# Mutating an antibody against copper-exporting P-type ATPase A

The starting design is an antibody Fv modelled against bacterial copper-exporting P-type ATPase A, possibly just one domain of it. None of these antibodies has been made or assayed, so every structure and outcome is a computed prediction.

Target sequence: MLKLKVEGMTCNHCVMAVKKALSRGPGVERAEVSLERGEALVEGNADPKALIQAVEAEGYRAEVLA

Starting design: VH: QVQLVQSGAEVKKPGSSVKVSCKASGGTERLKEVSWVRQAPGQGLEWMGWIFFSDGLTNYAQKFQGRVIITADESSNTAYMELNSLKSEDTAVYYCAKEGKDYSGPSYGGATLPLGIWGQGTMVTVSS VL: DIVLTQTPLSLPVSLGDQASISCRSSQSLLGPNGITYLHWYLQKPGQSPKLLIYKVSNRVSGVPDRFSGSGSGTDFTLKISRVEAEDLGVYFCSQESGGIDYTFGAGTKLELK

This is the structural model for those sequences.
């Protein structure tokens, strides 16, 4: 279980873009994204650096929280 | 590798609804995202929408907004597409599709193949 | 919405010919990450579509090297260096803008003269 802080999400379209980017990541089994909390929860065996890069490629900022 | 198996052909009257199922089988992978694409006879491919299984988040093509409902049952690894207020122009083959993986390259966990796995298609005929 | 325009809509060939199929996008498909999400599918009669090439030029494992994809921005091309009977069918280009919306070209039917 990996938690990311995701900055720059302002609408449901943003949530969908981030969720899709994370869900396509190698080793990701599930990704949940909260607009209200500005956070993503990622289940699986995924490289945190790869997840951050995927989110940032969509134009948002990300960092690992846990 | 996982396969997508769809429900059987249907014949419907105008004004009615149809619900097509798409079940993953033949692998250990849980469905994460499924898209629905249709093809009228002799015509091209038309994307209808997708769903994420984890929270049910959907996105629909504008043409189908208000008439299509895509759902998922994570426990049965099955997606559904329901199209309402059917018209004769809705006569088509309806496909489900998901991302595939290409493990032949150097990428850890394999490269993602966009709509790399397709169901067999479900013919829906709408006739008066 | 992004529109993909394929030309030609029908491409009659003899076996052994080179074939070239164009896909033009109504707006640039170059993403801010430098990746272009333009893909090619083949649908043979009575079958579901199959992915051949993804992200402009990457062949899926098992796709023969006589298939090649190229292009950038708004203009993309699929080439078949020597058409074989198994290559006949309808070719679709597709795009996935931002990973959110998919669109397809109208298709190019590769068929024998």
């Amino acid at each position: 279980m990996l938690k990311l802080k995701v900055e720059g999400m302002t609408c449901n379209h943003c949530v969908m873009a981030v969720k899709k980017a994370l869900s396509r990541g190698p080793g990701v089994e599930r990704a949940e994204v909260s607009l209200e909390r500005g956070e993503a929860l990622v289940e699986g065996n995924a490289d945190p650096k790869a997840l951050i890069q995927a989110v940032e490629a969509e134009g948002y900022r990300a960092e690992v929280l846990a | 590798q996982v396969q997508l198996v769809q429900s059987g052909a249907e014949v419907k009257k105008p004004g009615s609804s149809v619900k097509v199922s798409c079940k993953a089988s033949g692998g250990t992978e849980r469905l994460k995202e499924v898209s629905w694409v249709r093809q009228a006879p002799g015509q091209g491919l038309e994307w209808m929408g997708w769903i994420f299984f984890s929270d049910g988040l959907t996105n629909y093509a504008q043409k189908f907004q208000g008439r299509v409902i895509i759902t998922a049952d994570e426990s049965s690894n099955t997606a559904y597409m329901e199209l309402n207020s059917l018209k004769s122009e809705d006569t088509a083959v309806y496909y489900c599709a998901k991302e595939g993986k290409d493990y032949s390259g150097p990428s850890y966990g394999g490269a993602t193949l966009p709509l790399g796995i397709w169901g067999q298609g479900t013919m829906v005929t709408v006739s008066s | 919405d992004i529109v993909l325009t394929q030309t030609p809509l029908s491409l009659p060939v003899s076996l052994g010919d080179q074939a070239s199929i164009s896909c033009r996008s109504s707006q640039s498909l170059l993403g801010p990450n430098g990746i272009t999400y333009l893909h090619w599918y083949l649908q043979k009669p009575g079958q579901s579509p199959k992915l051949l090439i993804y992200k402009v030029s990457n062949r899926v494992s098992g796709v023969p090297d006589r298939f090649s994809g190229s292009g950038s921005g708004t203009d993309f091309t699929l080439k078949i260096s020597r058409v074989e009977a198994e290559d006949l069918g309808v070719y679709f280009c597709s795009q996935e803008s931002g990973g959110i919306d998919y669109t397809f070209g109208a298709g190019t039917k590769l068929e024998l003269k």

Numbering runs sequentially along each chain. Antibody residues are marked heavy or light, and unmarked residues belong to the target.

The antibody sits on a helical surface rich in positive charge and reaches a neighbouring strand. Heavy E33, heavy D55 and light E96 form salt bridges with the helical K20, K19 and R24, respectively, while heavy framework residue E74 pairs with R30 on the strand. Heavy W50, L57 and N59 gather around M16, and light I100 rests on H13 and A17.

Each mutant is compared with the template, the best design so far.

## Heavy F52Y + heavy T58S

Q: In CDR-H2, heavy F52 lies against K19 and K20, while heavy T58 only grazes M16. What follows from adding a hydroxyl to one and removing a methyl from the other?

A: Predicted binding is essentially unchanged, and the template stays. Heavy Y52 rests on S23 instead, and heavy S58 still grazes M16. Heavy E99 gains a salt bridge to R24 while light G99 loses a backbone hydrogen bond to K20, so the changes may cancel.

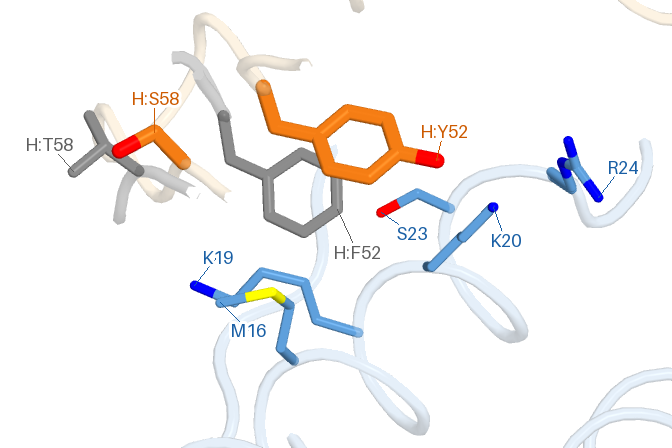
Heavy F52Y + heavy T58S near target M16, K19, K20, S23 and R24, with old side chains gray, new ones orange and target residues blue. Dashes in these pictures mark polar contacts in a single prediction; only those that persist from model to model count as bonds in the text.

## Heavy S54G + light D101E

Q: Heavy S54 hydrogen-bonds to K19 and touches R30, while light D101 in CDR-L3 has no steady partner. How do glycine and a longer acid fare?

A: The pair is predicted to be tolerated, without replacing the template. Heavy G54 bonds to R30 through its backbone, perhaps compensating for the lost hydroxyl. Light E101 remains unengaged.

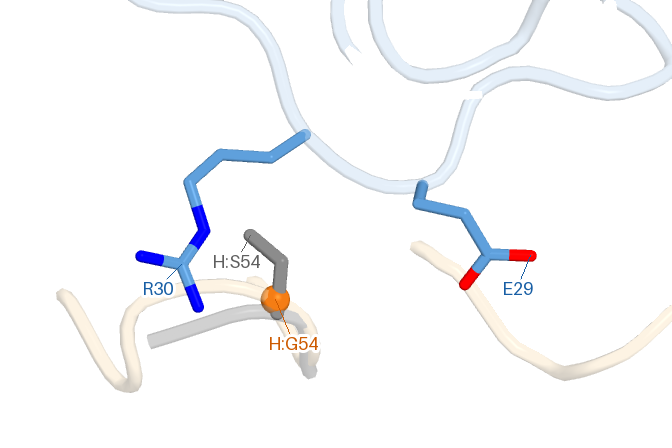
Heavy S54G beside target E29 and R30, with the old binder laid onto the new pose.

## Heavy K32P + heavy F52Y

Q: Heavy K32 in CDR-H1 hydrogen-bonds to the V28 backbone and leans on E29, and heavy F52 covers K19 and K20. What do proline and tyrosine do here?

A: Predicted binding is reduced, and the mutant has no reliable pose. Since tyrosine was tolerated earlier, suspicion falls on proline, which removes the lysine's amine and constrains the loop, though it is not tried alone.

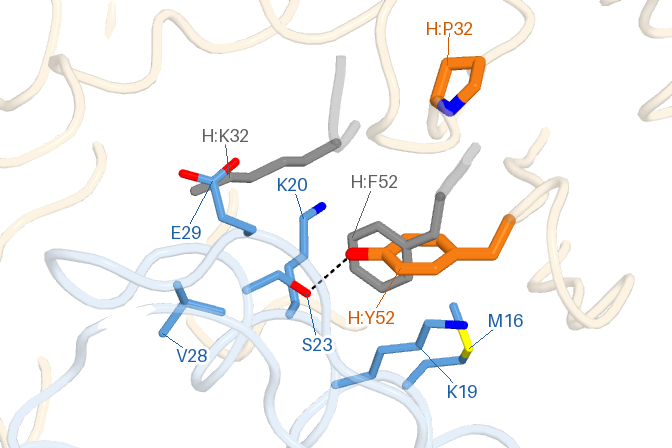
Heavy K32P + heavy F52Y with target M16, K19, K20, S23, V28 and E29.

## Light E96W

Q: Light E96 in CDR-L3 forms a salt bridge with R24. How does a large aromatic ring compare?

A: It is predicted to be damaging. The model cannot place this mutant confidently, so the cause is uncertain, but both lost charge and added bulk are plausible.

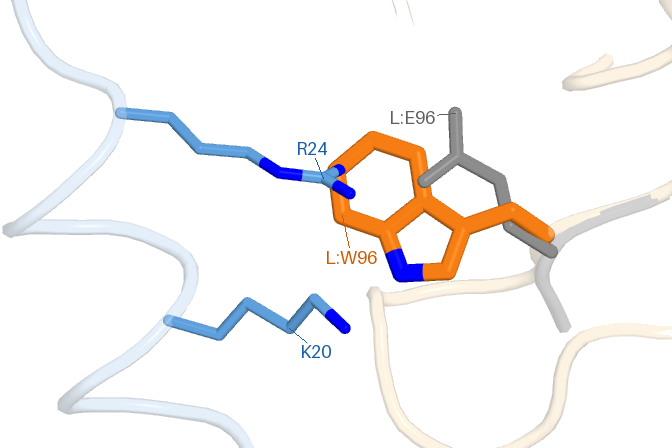
Light E96W near target K20 and R24, with the mutant laid onto the earlier design's pose.

## Light G98T

Q: Light G98 in CDR-L3 scarcely reaches A17. What happens when it acquires a small, branched side chain?

A: Predicted affinity is about the same, so the template is kept. The pose shifts, and light T98 brushes H13. Heavy K32 and S54 gain hydrogen bonds, and R24 trades light E96 for heavy E33, suggesting that this arginine can accept different acidic partners.

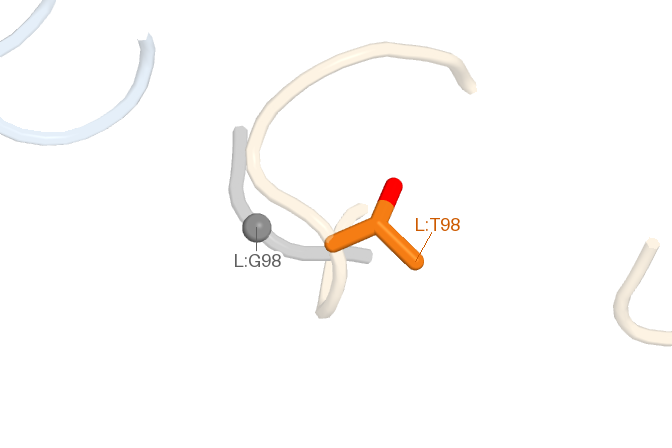
Light G98T with the old binder laid onto the new pose and no target residue close enough to draw.

## Heavy S54W + light G98K

Q: Heavy S54 contacts K19 and R30, and light G98 is barely within reach of A17. What comes of enlarging both?

A: Predicted binding is improved, and this mutant becomes the template. Heavy W54 spreads across K19, S23, E29, R30 and A31, with its backbone hydrogen-bonded to R30. Light K98 only skims A17 and E58. The broad indole spanning helix and strand looks the likelier contributor, but the mutations are not separated.

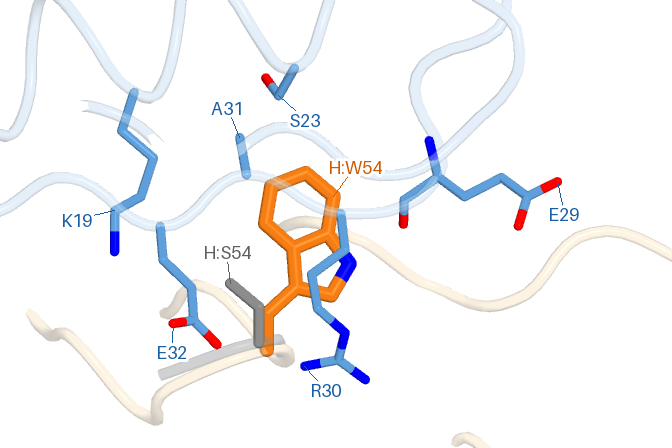
Heavy S54W against target K19, S23, E29, R30, A31 and E32.

## Heavy Y108W

Q: Heavy Y108 in CDR-H3 makes glancing contact with P26. Does a larger ring matter?

A: Predicted binding hardly changes, and the tyrosine stays. Heavy W108 settles against P26 and A46, but this peripheral contact apparently adds little.

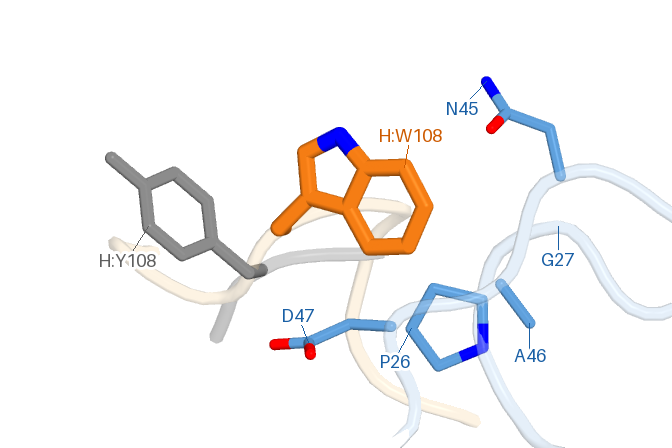
Heavy Y108W near target P26, G27, N45, A46 and D47.

## Heavy F52W + heavy W54E

Q: Heavy F52 now covers K19, K20 and S23, and heavy W54 spans helix and strand. What if the first becomes tryptophan and the second an acid?

A: The mutant comes out behind in the prediction. Heavy W52 keeps the same partners, but heavy E54 touches only R30. Heavy N59 also leaves M16, and light Y102 loses a hydrogen bond to K20. The smaller footprint at heavy 54 may be responsible, although crowding at heavy 52 cannot be excluded.

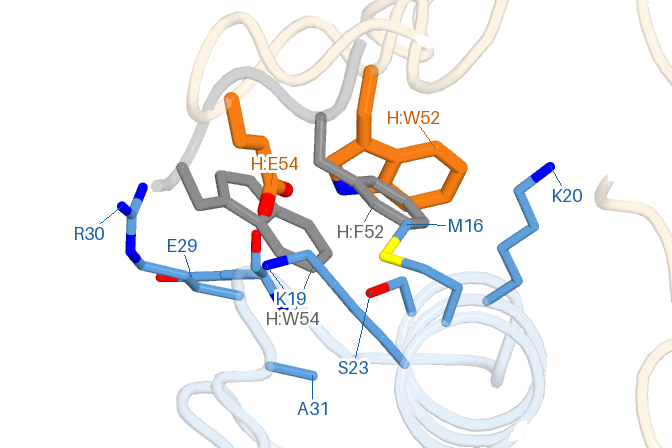
Heavy F52W + heavy W54E with target M16, K19, K20, S23, E29, R30 and A31.

## Heavy W54S + light I100L

Q: Heavy W54 lies across K19, S23 and the strand, while light I100 in CDR-L3 covers H13, M16 and A17. How do serine and leucine perform?

A: Predicted affinity is lower. Heavy S54 scarcely meets E29 and R30, and light L100 keeps H13 and M16 but loses A17. Both sites give up packing, so either could contribute.

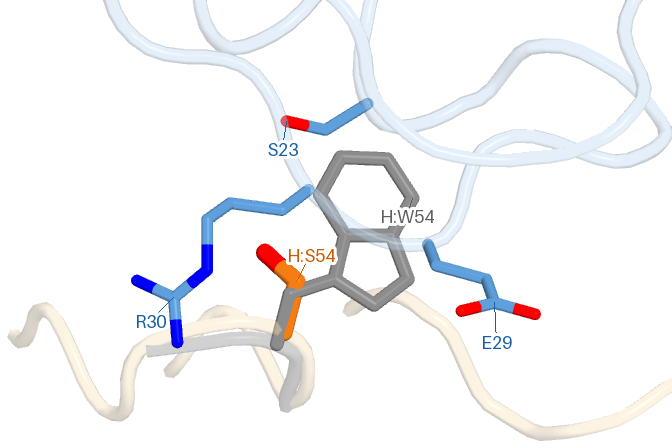
Heavy W54S near target S23, E29 and R30, with the old binder laid onto the new pose.

## Heavy N59S + light Y102K

Q: Heavy N59 in CDR-H2 touches M16, and light Y102 in CDR-L3 hydrogen-bonds to K20. What is the effect of a shorter side chain and a positive one?

A: The combination is predicted to diminish binding. Heavy S59 has no lasting contact, light K102 sits close to the like-charged K20, and heavy E33 loses its salt bridge and packing with that lysine. Repulsion is a plausible cause, alongside the lost M16 contact.

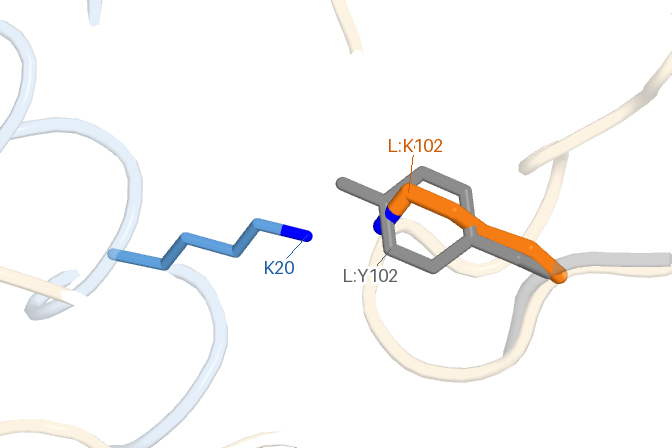
Light Y102K beside target K20, with the old binder laid onto the new pose.

## Heavy E33D

Q: Heavy E33 in CDR-H1 lies along K20 and forms a salt bridge with it. What does shortening the acid by one carbon do?

A: It is predicted to boost binding, giving a new template. Heavy D33 keeps the salt bridge, and heavy E99 in CDR-H3 now also pairs with K20 and rests against R24. Light K98 settles on A17, while light G99 and Y102 lose their hydrogen bonds to K20. The shorter acid may let K20 sit between two negative charges.

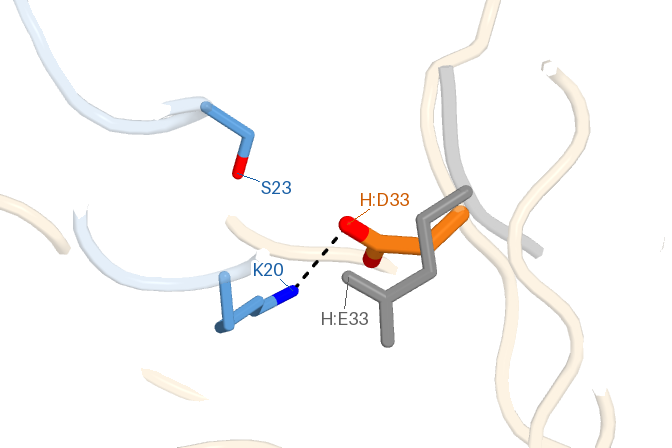
Heavy E33D with target K20 and S23.

## Heavy L57E + heavy Y108W

Q: Heavy L57 in CDR-H2 rests on M16, and heavy Y108 grazes P26. How does an acid at the first combine with tryptophan at the second?

A: Predicted binding is reduced. Yet heavy E57 keeps M16 and adds a salt bridge to K19, while heavy W108 lies on P26 and A50. These contacts do not explain the decline.

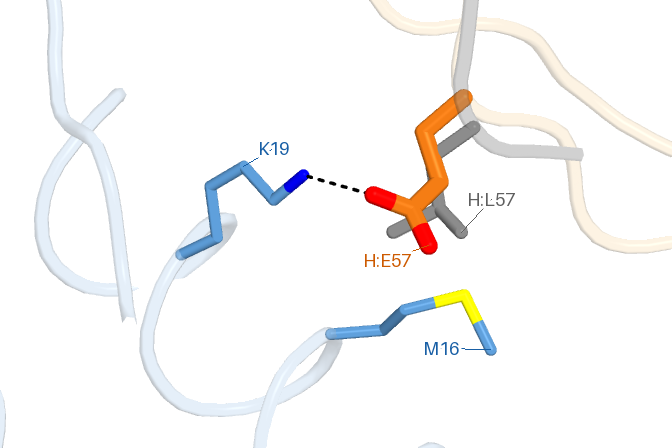
Heavy L57E beside target M16 and K19.

## Heavy L57E + light S97N

Q: Heavy L57 contacts M16, whereas light S97 in CDR-L3 has no steady partner. What if the same acid is paired with asparagine here?

A: This mutant comes out ahead in the prediction and becomes the template. Heavy E57 again meets M16 and K19, now also hydrogen-bonding to N12, and light N97 hydrogen-bonds to H13. Heavy W54 extends to V28, while heavy K32 trades that residue for S23, and CDR-H3 loses some contact with R24. The new polar bonds may explain the gain, but the glutamate appears in both a better and a worse mutant and cannot take the credit alone.

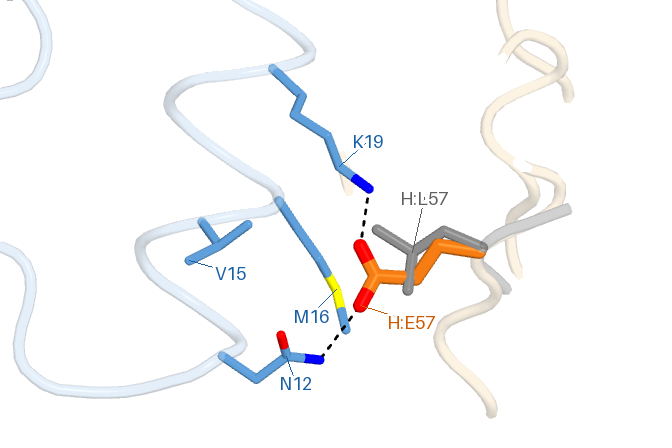
Heavy L57E among target N12, V15, M16 and K19.

## Heavy W50I + heavy W54T

Q: In CDR-H2, heavy W50 covers M16, and heavy W54 covers S23 and V28 through A31. Can smaller, branched side chains stand in?

A: Predicted affinity is far lower. Heavy I50 leaves M16 and just brushes K20, while heavy T54 retains only R30. Heavy F52 moves from S23 to M16 and K20, apparently without making up for the two missing rings, whose separate contributions are unknown.

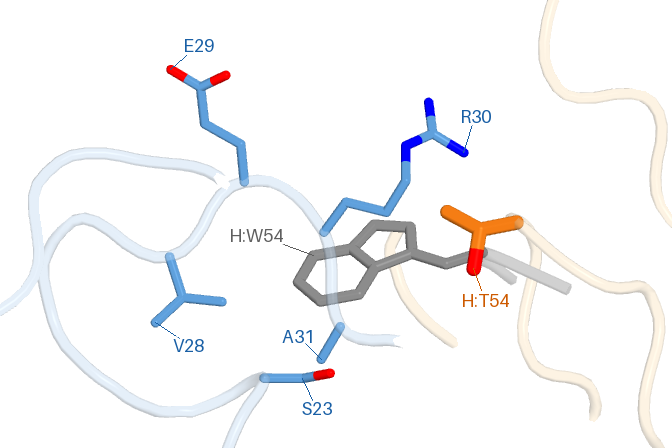
Heavy W54T near target S23, V28, E29, R30 and A31.

## Heavy N59Y + light D101E

Q: Heavy N59 touches M16, and light D101 now hydrogen-bonds to H13. What happens when both grow?

A: The pair is predicted to be damaging. Heavy Y59 reaches H13 as well as M16, and light E101 keeps the hydrogen bond. However, light I100 loses H13 and K20, and light K98 loses packing against E58. Added bulk around H13 may displace CDR-L3.

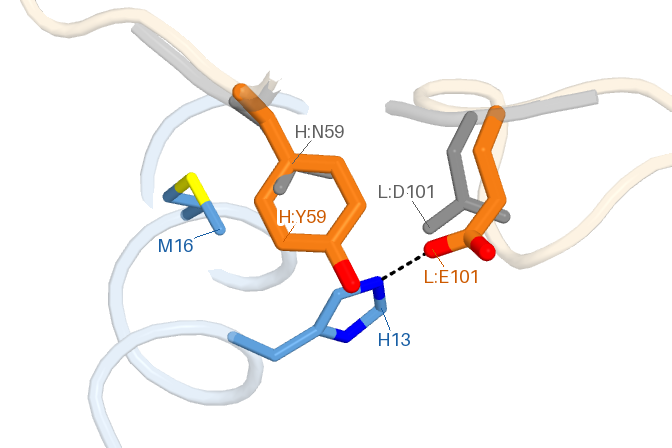
Heavy N59Y + light D101E with target H13 and M16.

## Light N97F

Q: Light N97 hydrogen-bonds to H13. How does an aromatic ring serve against this histidine?

A: Predicted binding is greatly reduced. Light F97 lies against H13 without the hydrogen bond, and neighbouring light K98 loses its hold on E58, although light Y37 gains a bond there and heavy Y108 reaches A50. Earlier templates managed with an unengaged serine, so the ring's bulk probably matters as well as the lost bond.

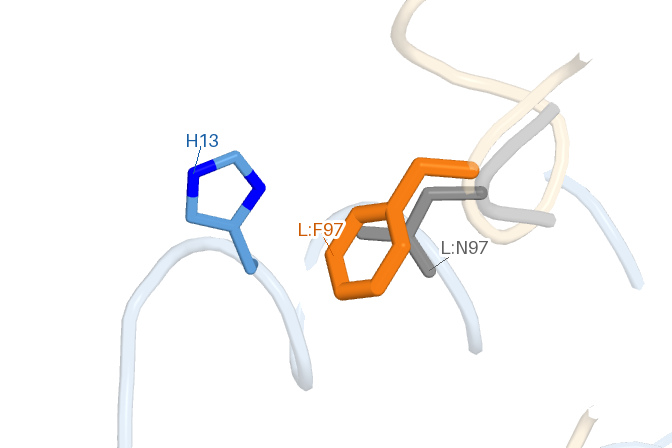
Light N97F beside target H13.

## The best design

The overall best is the template obtained with heavy L57E + light S97N. It carries heavy E33D + S54W + L57E and light S97N + G98K. Its predicted binding is greatly improved over the start, and its interface is modelled with confidence.

Final design: VH: QVQLVQSGAEVKKPGSSVKVSCKASGGTERLKDVSWVRQAPGQGLEWMGWIFFWDGETNYAQKFQGRVIITADESSNTAYMELNSLKSEDTAVYYCAKEGKDYSGPSYGGATLPLGIWGQGTMVTVSS VL: DIVLTQTPLSLPVSLGDQASISCRSSQSLLGPNGITYLHWYLQKPGQSPKLLIYKVSNRVSGVPDRFSGSGSGTDFTLKISRVEAEDLGVYFCSQENKGIDYTFGAGTKLELK

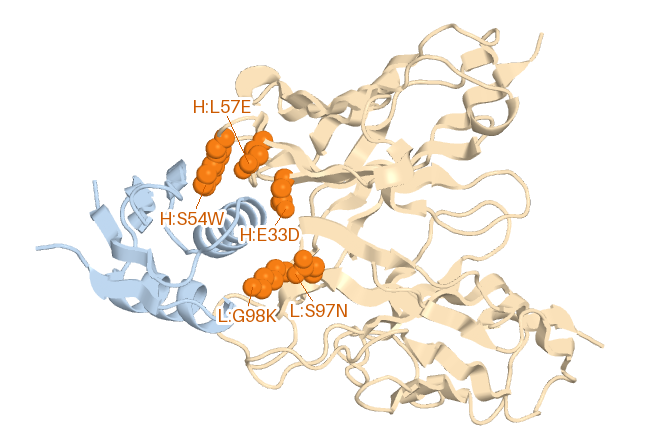
The whole final complex, with the target pale blue, the binder pale orange and side chains that differ from the start as orange spheres.

## What this target wants

The predictions favor acids facing the target's positive residues: heavy D33 at K20, heavy E99 at K20 and R24, heavy D55 and E57 at K19, and heavy E74 at R30. Length matters too, since aspartate outperforms glutamate at heavy 33.

They also favor broad nonpolar cover, with heavy W54 spanning helix and strand, heavy F52 on K19 and S23, and heavy W50 and light I100 on M16. Around H13, the preferred design uses the compact polar side chains of light N97 and D101, while light K98 hydrogen-bonds to Y60 and the E58 backbone.

The clearest things to avoid, according to the predictions, are large rings at light 96 and 97. Paired mutations also argue, less directly, against shrinking the tryptophans at heavy 50 and 54, placing a positive charge beside K20, adding bulk near H13 and putting proline at heavy 32.